# Substitutions in a minibinder against a nuclear transport factor 2 family protein

An arginine on a loop marked one edge of the binding site on the target, a nuclear transport factor 2 family protein from Pseudomonadota. Beside it lay a largely nonpolar helical surface bordered by acidic residues. All structures and binding effects described here were computed, and none was measured.

Target sequence: MMSKWRWLLTTICAGCSGLLLAAEPDWQAQLRAQADRWDKAIVARQATEIEANMSEDFRQIDSAGGTRDGQAFLVAILDPKLQIDPYTVEDFDIRRYGDVALLSGRTQMTGHYDGAAFSSHYRYIDVYALQDGQWRVVSVQITPVRE

Starting binder sequence: NEEEEEDEEAVLTAMVEFYRLSEETIKKGEATPEVVKIFEEAFQELDDFMKKKGVSKGLYRLAHRIMQRQIDKLKEKL

Computed backbone of the complex, before any changes:
Amino acid sequence: MMSKWRWLLTTICAGCSGLLLAAEPDWQAQLRAQADRWDKAIVARQATEIEANMSEDFRQIDSAGGTRDGQAFLVAILDPKLQIDPYTVEDFDIRRYGDVALLSGRTQMTGHYDGAAFSSHYRYIDVYALQDGQWRVVSVQITPVRE
Amino acid sequence: NEEEEEDEEAVLTAMVEFYRLSEETIKKGEATPEVVKIFEEAFQELDDFMKKKGVSKGLYRLAHRIMQRQIDKLKEKL
Repeated sequence: MMSKWRWLLTTICAGCSGLLLAAEPDWQAQLRAQADRWDKAIVARQATEIEANMSEDFRQIDSAGGTRDGQAFLVAILDPKLQIDPYTVEDFDIRRYGDVALLSGRTQMTGHYDGAAFSSHYRYIDVYALQDGQWRVVSVQITPVRE
Repeated sequence: NEEEEEDEEAVLTAMVEFYRLSEETIKKGEATPEVVKIFEEAFQELDDFMKKKGVSKGLYRLAHRIMQRQIDKLKEKL
């Protein structure tokens, strides 16, 4: 993911711990890394890692306007017929409003479902909430991108 | 290892099928005591498989929770 590469290239701040020169806030760096791990866990179908990032009241809104709760979402992405290729995020944006953060980006996702190739270009928003010191994704929504 | 990956894939496959069949049963209003018993037996068989093979605690808890919720939903429709 291109924005995460730029983050990794920033200088670590030495003044706080002698180890870090950061160009962005600690909460932002943490949440970017957490979202990246979630994306990778989804591609790898790592069921418990995927669920651990989600709130109990998680909800997905899909491109057709349908909704899935967290259990329905997990079943859909853990389906053995689904194979998602590794993907990157373009135009990544992260905004924080108190204990809520809005993560958005644009993805060209490819893969196979039941042997049939698919390609999907969408802009997403993932809403995270901070509860008891832990960020959890509470809502995800995608909108198809037209060129 | 390969054997552990195959066992966990089998659990995921069974869990997904269980969820979809139970959701379809609920949506169609086809829950009966006899149908619920079939789902309960399938749940027991998968639970036994997971314990015998020693799948990860995380996968066991996830699959068990999903299947138990579906059983509860089926019984609510009786």

The 78-residue minibinder initially used helices 1 and 3. On helix 1, E9 and R20 formed salt bridges with target R45 and D79, while L12, V16 and Y19 lay across target L78, V75 and A72. On helix 3, R65 and R69 paired with target E51 and D69, L62 met target A47, and I66 met target Q71. Each candidate was built from the best design so far and compared with it. All substitutions were in the binder.

## Candidate 1: Q70H

Q70H, in helix 3, was predicted to be neutral. The glutamine had no persistent contact with the target, and the histidine only grazed target Q71. Binder R69 gained a hydrogen bond to Q71, but the starting design remained the best so far.

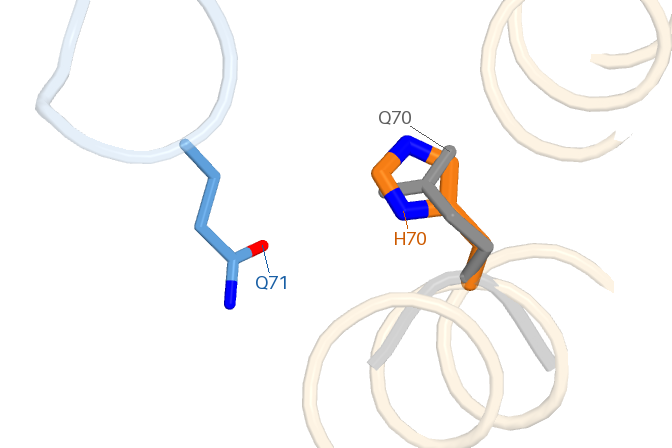
Q70H near target Q71, with the old side chain in gray, the new one in orange and target residues in blue. Only one of the repeated predictions is pictured each time, with dashes for its possible hydrogen bonds; the text follows the consensus of the predictions, so the two can differ.

## Candidate 2: V16T

With V16T, predicted affinity was essentially unchanged. Threonine is close to valine in shape and rested against the same target residues, V75 and D79. Its hydroxyl seemed to be tolerated on this face of helix 1, but valine was kept.

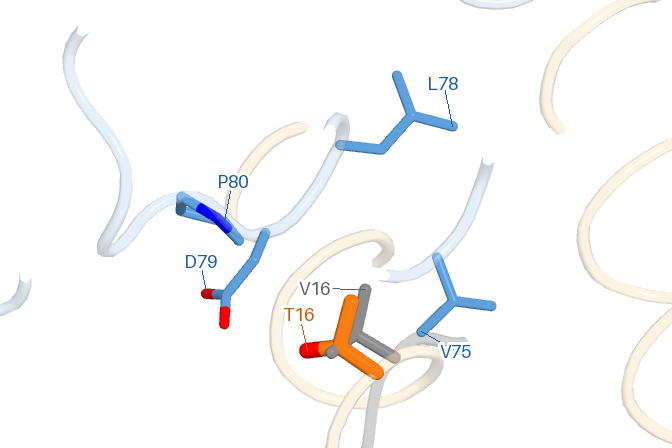
V16T beside target V75, L78, D79 and P80.

## Candidate 3: L12K

L12K increased predicted affinity. The leucine had lain against target L78, whereas the lysine reached target A47 and hydrogen-bonded to the backbone of target R45. Binder V16 now contacted L78. Lysine can offer both a hydrocarbon stem and a terminal hydrogen-bond donor, which may have outweighed the nearby positive charge of R45. This became the best design so far.

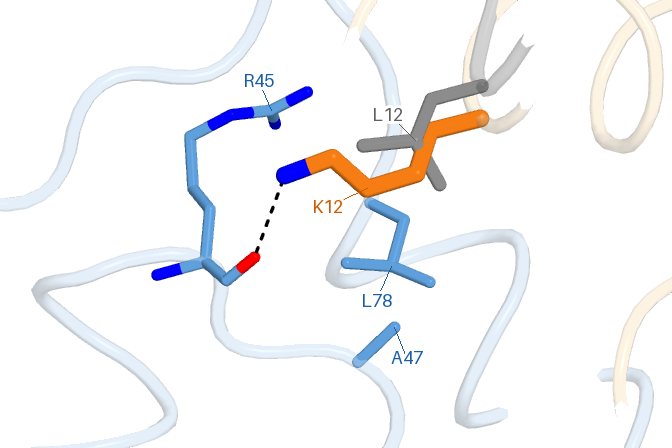
L12K with target R45, A47 and L78.

## Candidate 4: I66V

The modelled interface neither improved nor deteriorated with I66V. The smaller valine still met target Q71 from helix 3, although binder L62 lost contact with target E51. Isoleucine was retained.

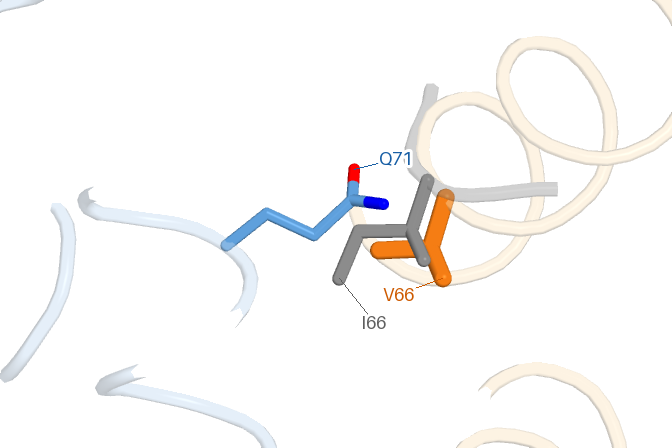
I66V next to target Q71.

## Candidate 5: E2P, R20Y and E24D

Together, the helix 1 substitutions E2P, R20Y and E24D were predicted to be beneficial. Positions 2 and 24 made no lasting target contact before or after. Tyrosine at 20 kept the arginine's contact with target V75 but gave up target D79, including the salt bridge, and binder L62 lost target A47 and E51.

An aromatic ring may suit the nonpolar V75, but the contacts did not explain the gain, and no single substitution could be credited. All three were carried forward.

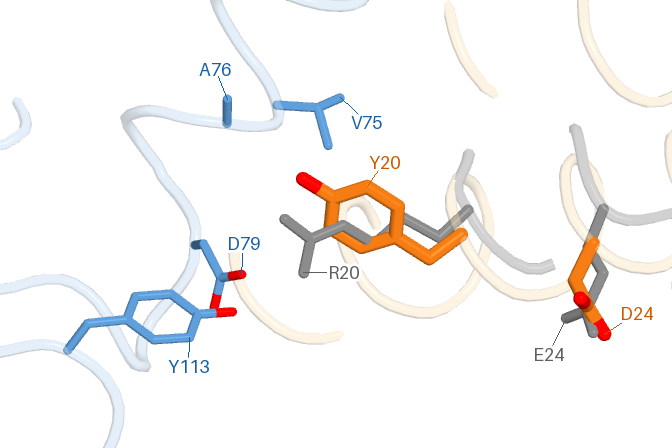
R20Y and E24D, with target V75, A76, D79 and Y113.

## Candidate 6: I66V

In this new background, I66V again left predicted affinity about level. Either side chain lay against target Q71, suggesting that the extra carbon of isoleucine added little. The substitution was not adopted.

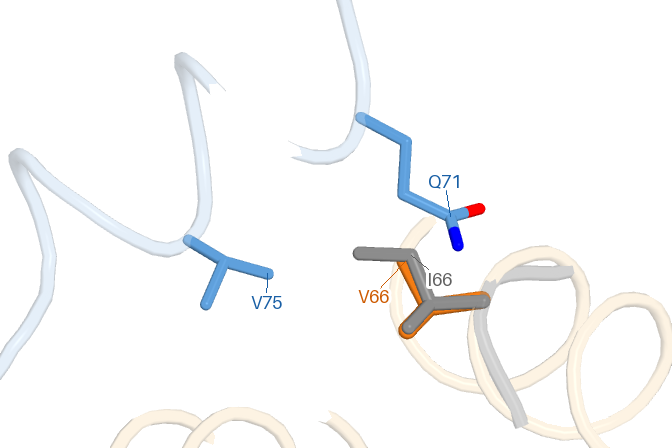
I66V with target Q71 and V75.

## Candidate 7: K12D

K12D caused a large decrease in predicted affinity. The lysine's hydrogen bond to the target R45 backbone and its contact with target L78 disappeared, and the aspartate met only target P80. Binder M15 gained L78, but binder E9 lost its salt bridge with R45, and binder T13 and V16 lost P80.

An acid might seem a natural partner for R45. However, aspartate is short and cannot donate a hydrogen bond to a backbone carbonyl, which probably mattered more than charge. Lysine stayed.

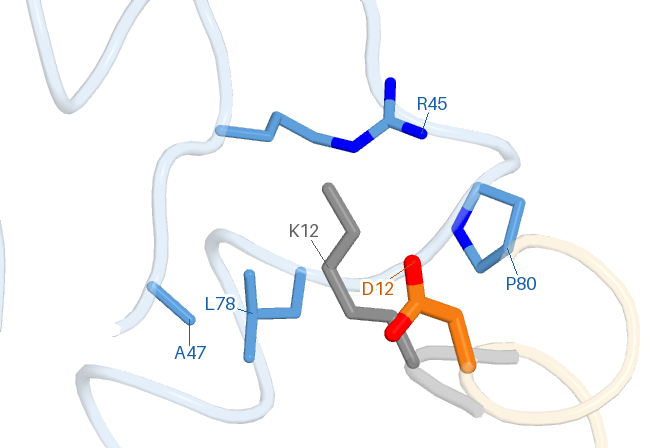
K12D among target R45, A47, L78 and P80.

## Candidate 8: E9F

The modelled interface deteriorated sharply with E9F. The glutamate's salt bridge with target R45 gave way to contact between phenylalanine and target P80, and binder K12 no longer sat close to the charge of R45. A bulky ring replacing the ion pair may have disturbed how helix 1 met this loop. The candidate was set aside.

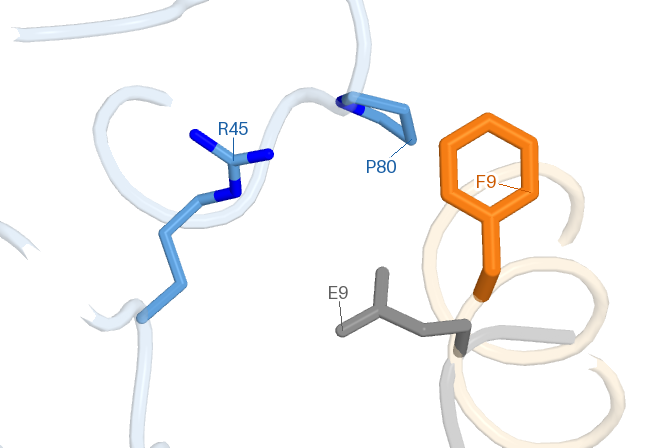
E9F beside target R45 and P80.

## Candidate 9: R69N

R69N had little effect on predicted affinity. The arginine had formed a salt bridge with target D69 and leaned against target Q71, while the shorter asparagine hydrogen-bonded to Q71. One polar interaction apparently could stand in for another on this part of helix 3. Arginine was kept.

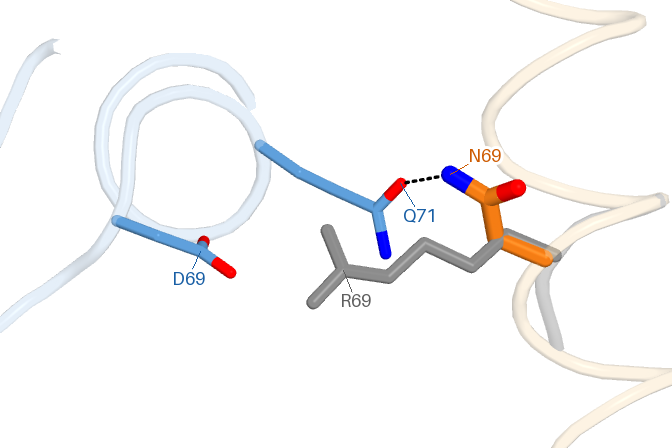
R69N with target D69 and Q71.

## Candidate 10: E9I

A neutral effect was predicted for E9I. Like phenylalanine, isoleucine exchanged the salt bridge with target R45 for contact with target P80, but this time binder E4 paired with R45 instead. Binder K12 gained P80 and M15 gained target L78, while T13 lost P80 and V16 lost both.

The replacement salt bridge, or the smaller side chain, could explain why isoleucine fared better than phenylalanine. E9 remained in the best design so far.

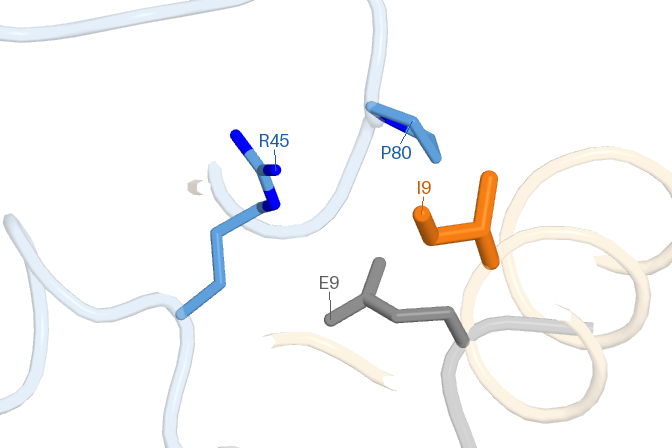
E9I near target R45 and P80.

## Candidate 11: M67F

The modelled interface improved with M67F, in helix 3. Neither methionine nor phenylalanine made sustained contact with the target. Elsewhere, binder M15 gained target L78 and binder L62 gained target A47 and T48, while binder T13 lost target P80.

The effect was presumably indirect, perhaps because the ring altered packing within the binder and hence the placement of its helices. F67 was carried forward.

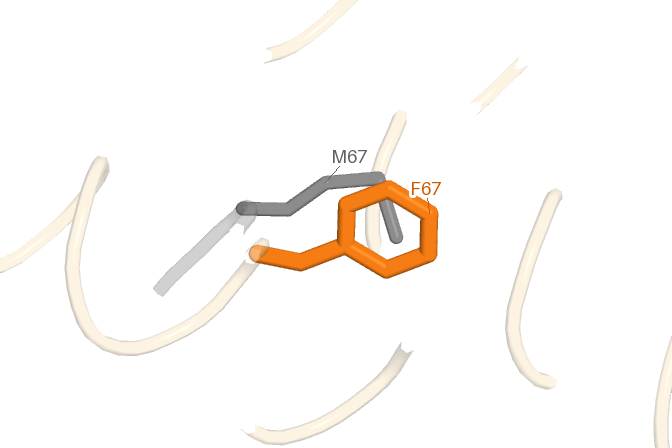
M67F, with no target residue close enough to be drawn.

## Candidate 12: I66V

Alongside F67, I66V was once more predicted to be neutral. Valine preserved the contact with target Q71, though binder R69 lost its hydrogen bond to that residue. Isoleucine stayed in place.

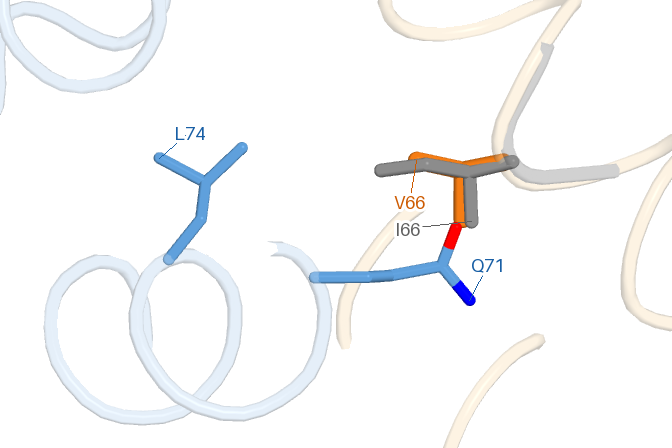
I66V with target Q71 and L74.

## Candidate 13: V55I

Predicted affinity hardly moved with V55I. This binder loop position engaged the target with neither side chain, consistent with the lack of effect, and the substitution was dropped.

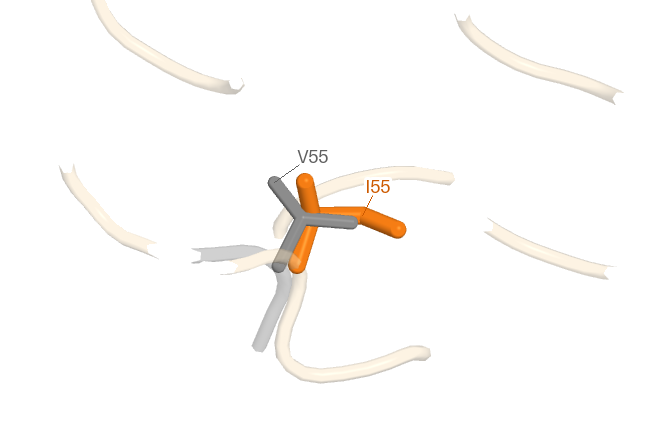
V55I, with no target residue near enough to be shown.

## Candidate 14: R65K

R65K left the modelled interface about as favorable as before. The arginine had paired with target E51, and the lysine paired with target E56 instead. Binder Y19 lost contact with target Q71, and binder Q70 lost a hydrogen bond to it that was present in the best design so far. The neighboring acids seemed able to accommodate either positive side chain. R65 was retained.

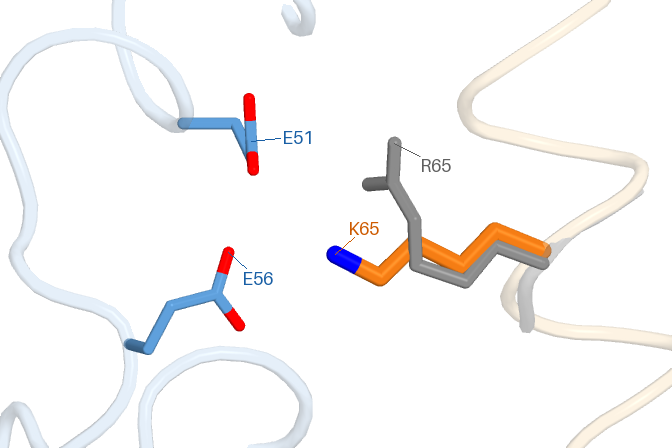
R65K with target E51 and E56.

## Candidate 15: K12M, Y20W and Q70L

The combination of K12M, Y20W and Q70L was predicted to be strongly deleterious. Methionine kept the contacts with target A47 and L78 but lost the hydrogen bond to the target R45 backbone. Tryptophan lay against target V75, as tyrosine had. Leucine only brushed target Q71, to which glutamine had hydrogen-bonded. Binder I66 gained a backbone hydrogen bond with Q71, and binder M15 lost L78.

Removing the donor at position 12 fitted the poorer predictions for leucine and aspartate there, but the other substitutions could also have contributed. None was kept.

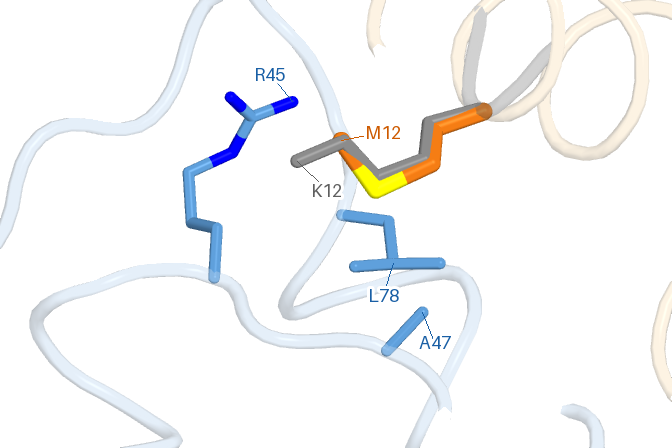
K12M with target R45, A47 and L78.

## Candidate 16: T25I

T25I made no appreciable difference to predicted affinity. Neither residue at this helix 1 position held a contact with the target, so the added nonpolar surface apparently found no partner there. Threonine remained.

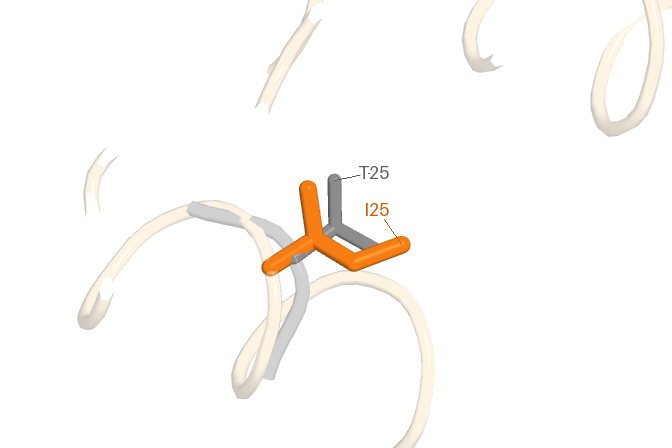
T25I, with no target residue within drawing range.

## Candidate 17: K57E

The charge reversal K57E, in helix 3, was predicted to be neutral. Neither lysine nor glutamate had a stable target contact, suggesting that charge mattered little at this position. It was not adopted.

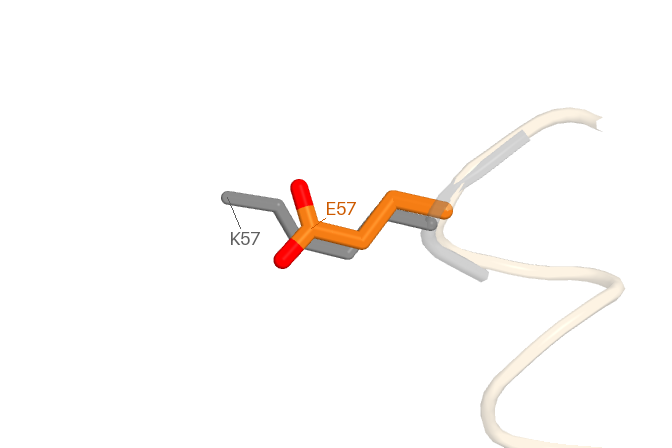
K57E, with no target residue close enough to appear.

## The final design

Candidate 11 was the best overall, carrying E2P, L12K, R20Y, E24D and M67F. Its predicted affinity was much higher than that of the starting design, and its interface was modelled with confidence.

Final binder sequence: NPEEEEDEEAVKTAMVEFYYLSEDTIKKGEATPEVVKIFEEAFQELDDFMKKKGVSKGLYRLAHRIFQRQIDKLKEKL

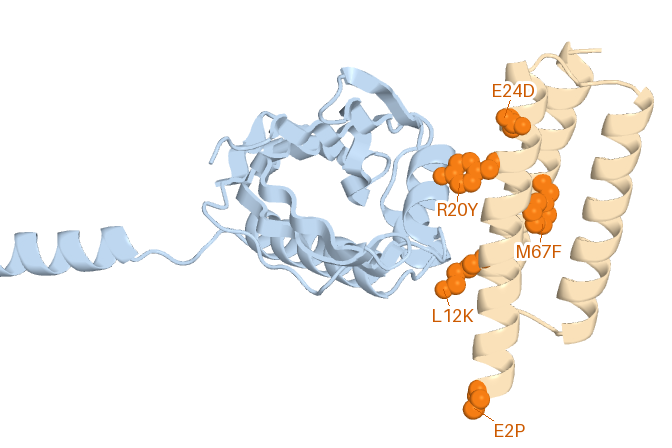
The final complex, with the target in pale blue, the binder in pale orange and side chains that differ from the start as orange spheres.

## What the predictions favored for this target

At the target R45 loop, the predictions favored lysine at binder position 12, long enough to lie along target A47 and L78 and able to hydrogen-bond to the R45 backbone. They also appeared to favor an acidic partner for R45, supplied by binder E9 or, in one candidate, E4.

Across target A72, V75 and L78, the preferred design presented nonpolar and aromatic side chains: M15, V16, Y19 and Y20. Threonine was tolerated at 16, and the salt bridge from 20 to target D79 was dispensable in the combination tested.

On helix 3, binder L62 covered target A47, T48, E51 and L74, and either isoleucine or valine served at 66 against target Q71. Position 65 accepted either arginine or lysine near the target's acids, 69 accepted arginine or asparagine, and Q70 hydrogen-bonded to Q71. Behind the interface, phenylalanine was favored over methionine at 67, whereas the substitutions at 25, 55 and 57 made little difference.

The predictions argued against aspartate at 12, phenylalanine at 9, and the combination of K12M, Y20W and Q70L. Each removed a polar interaction with target R45, making that residue the likeliest anchor to preserve.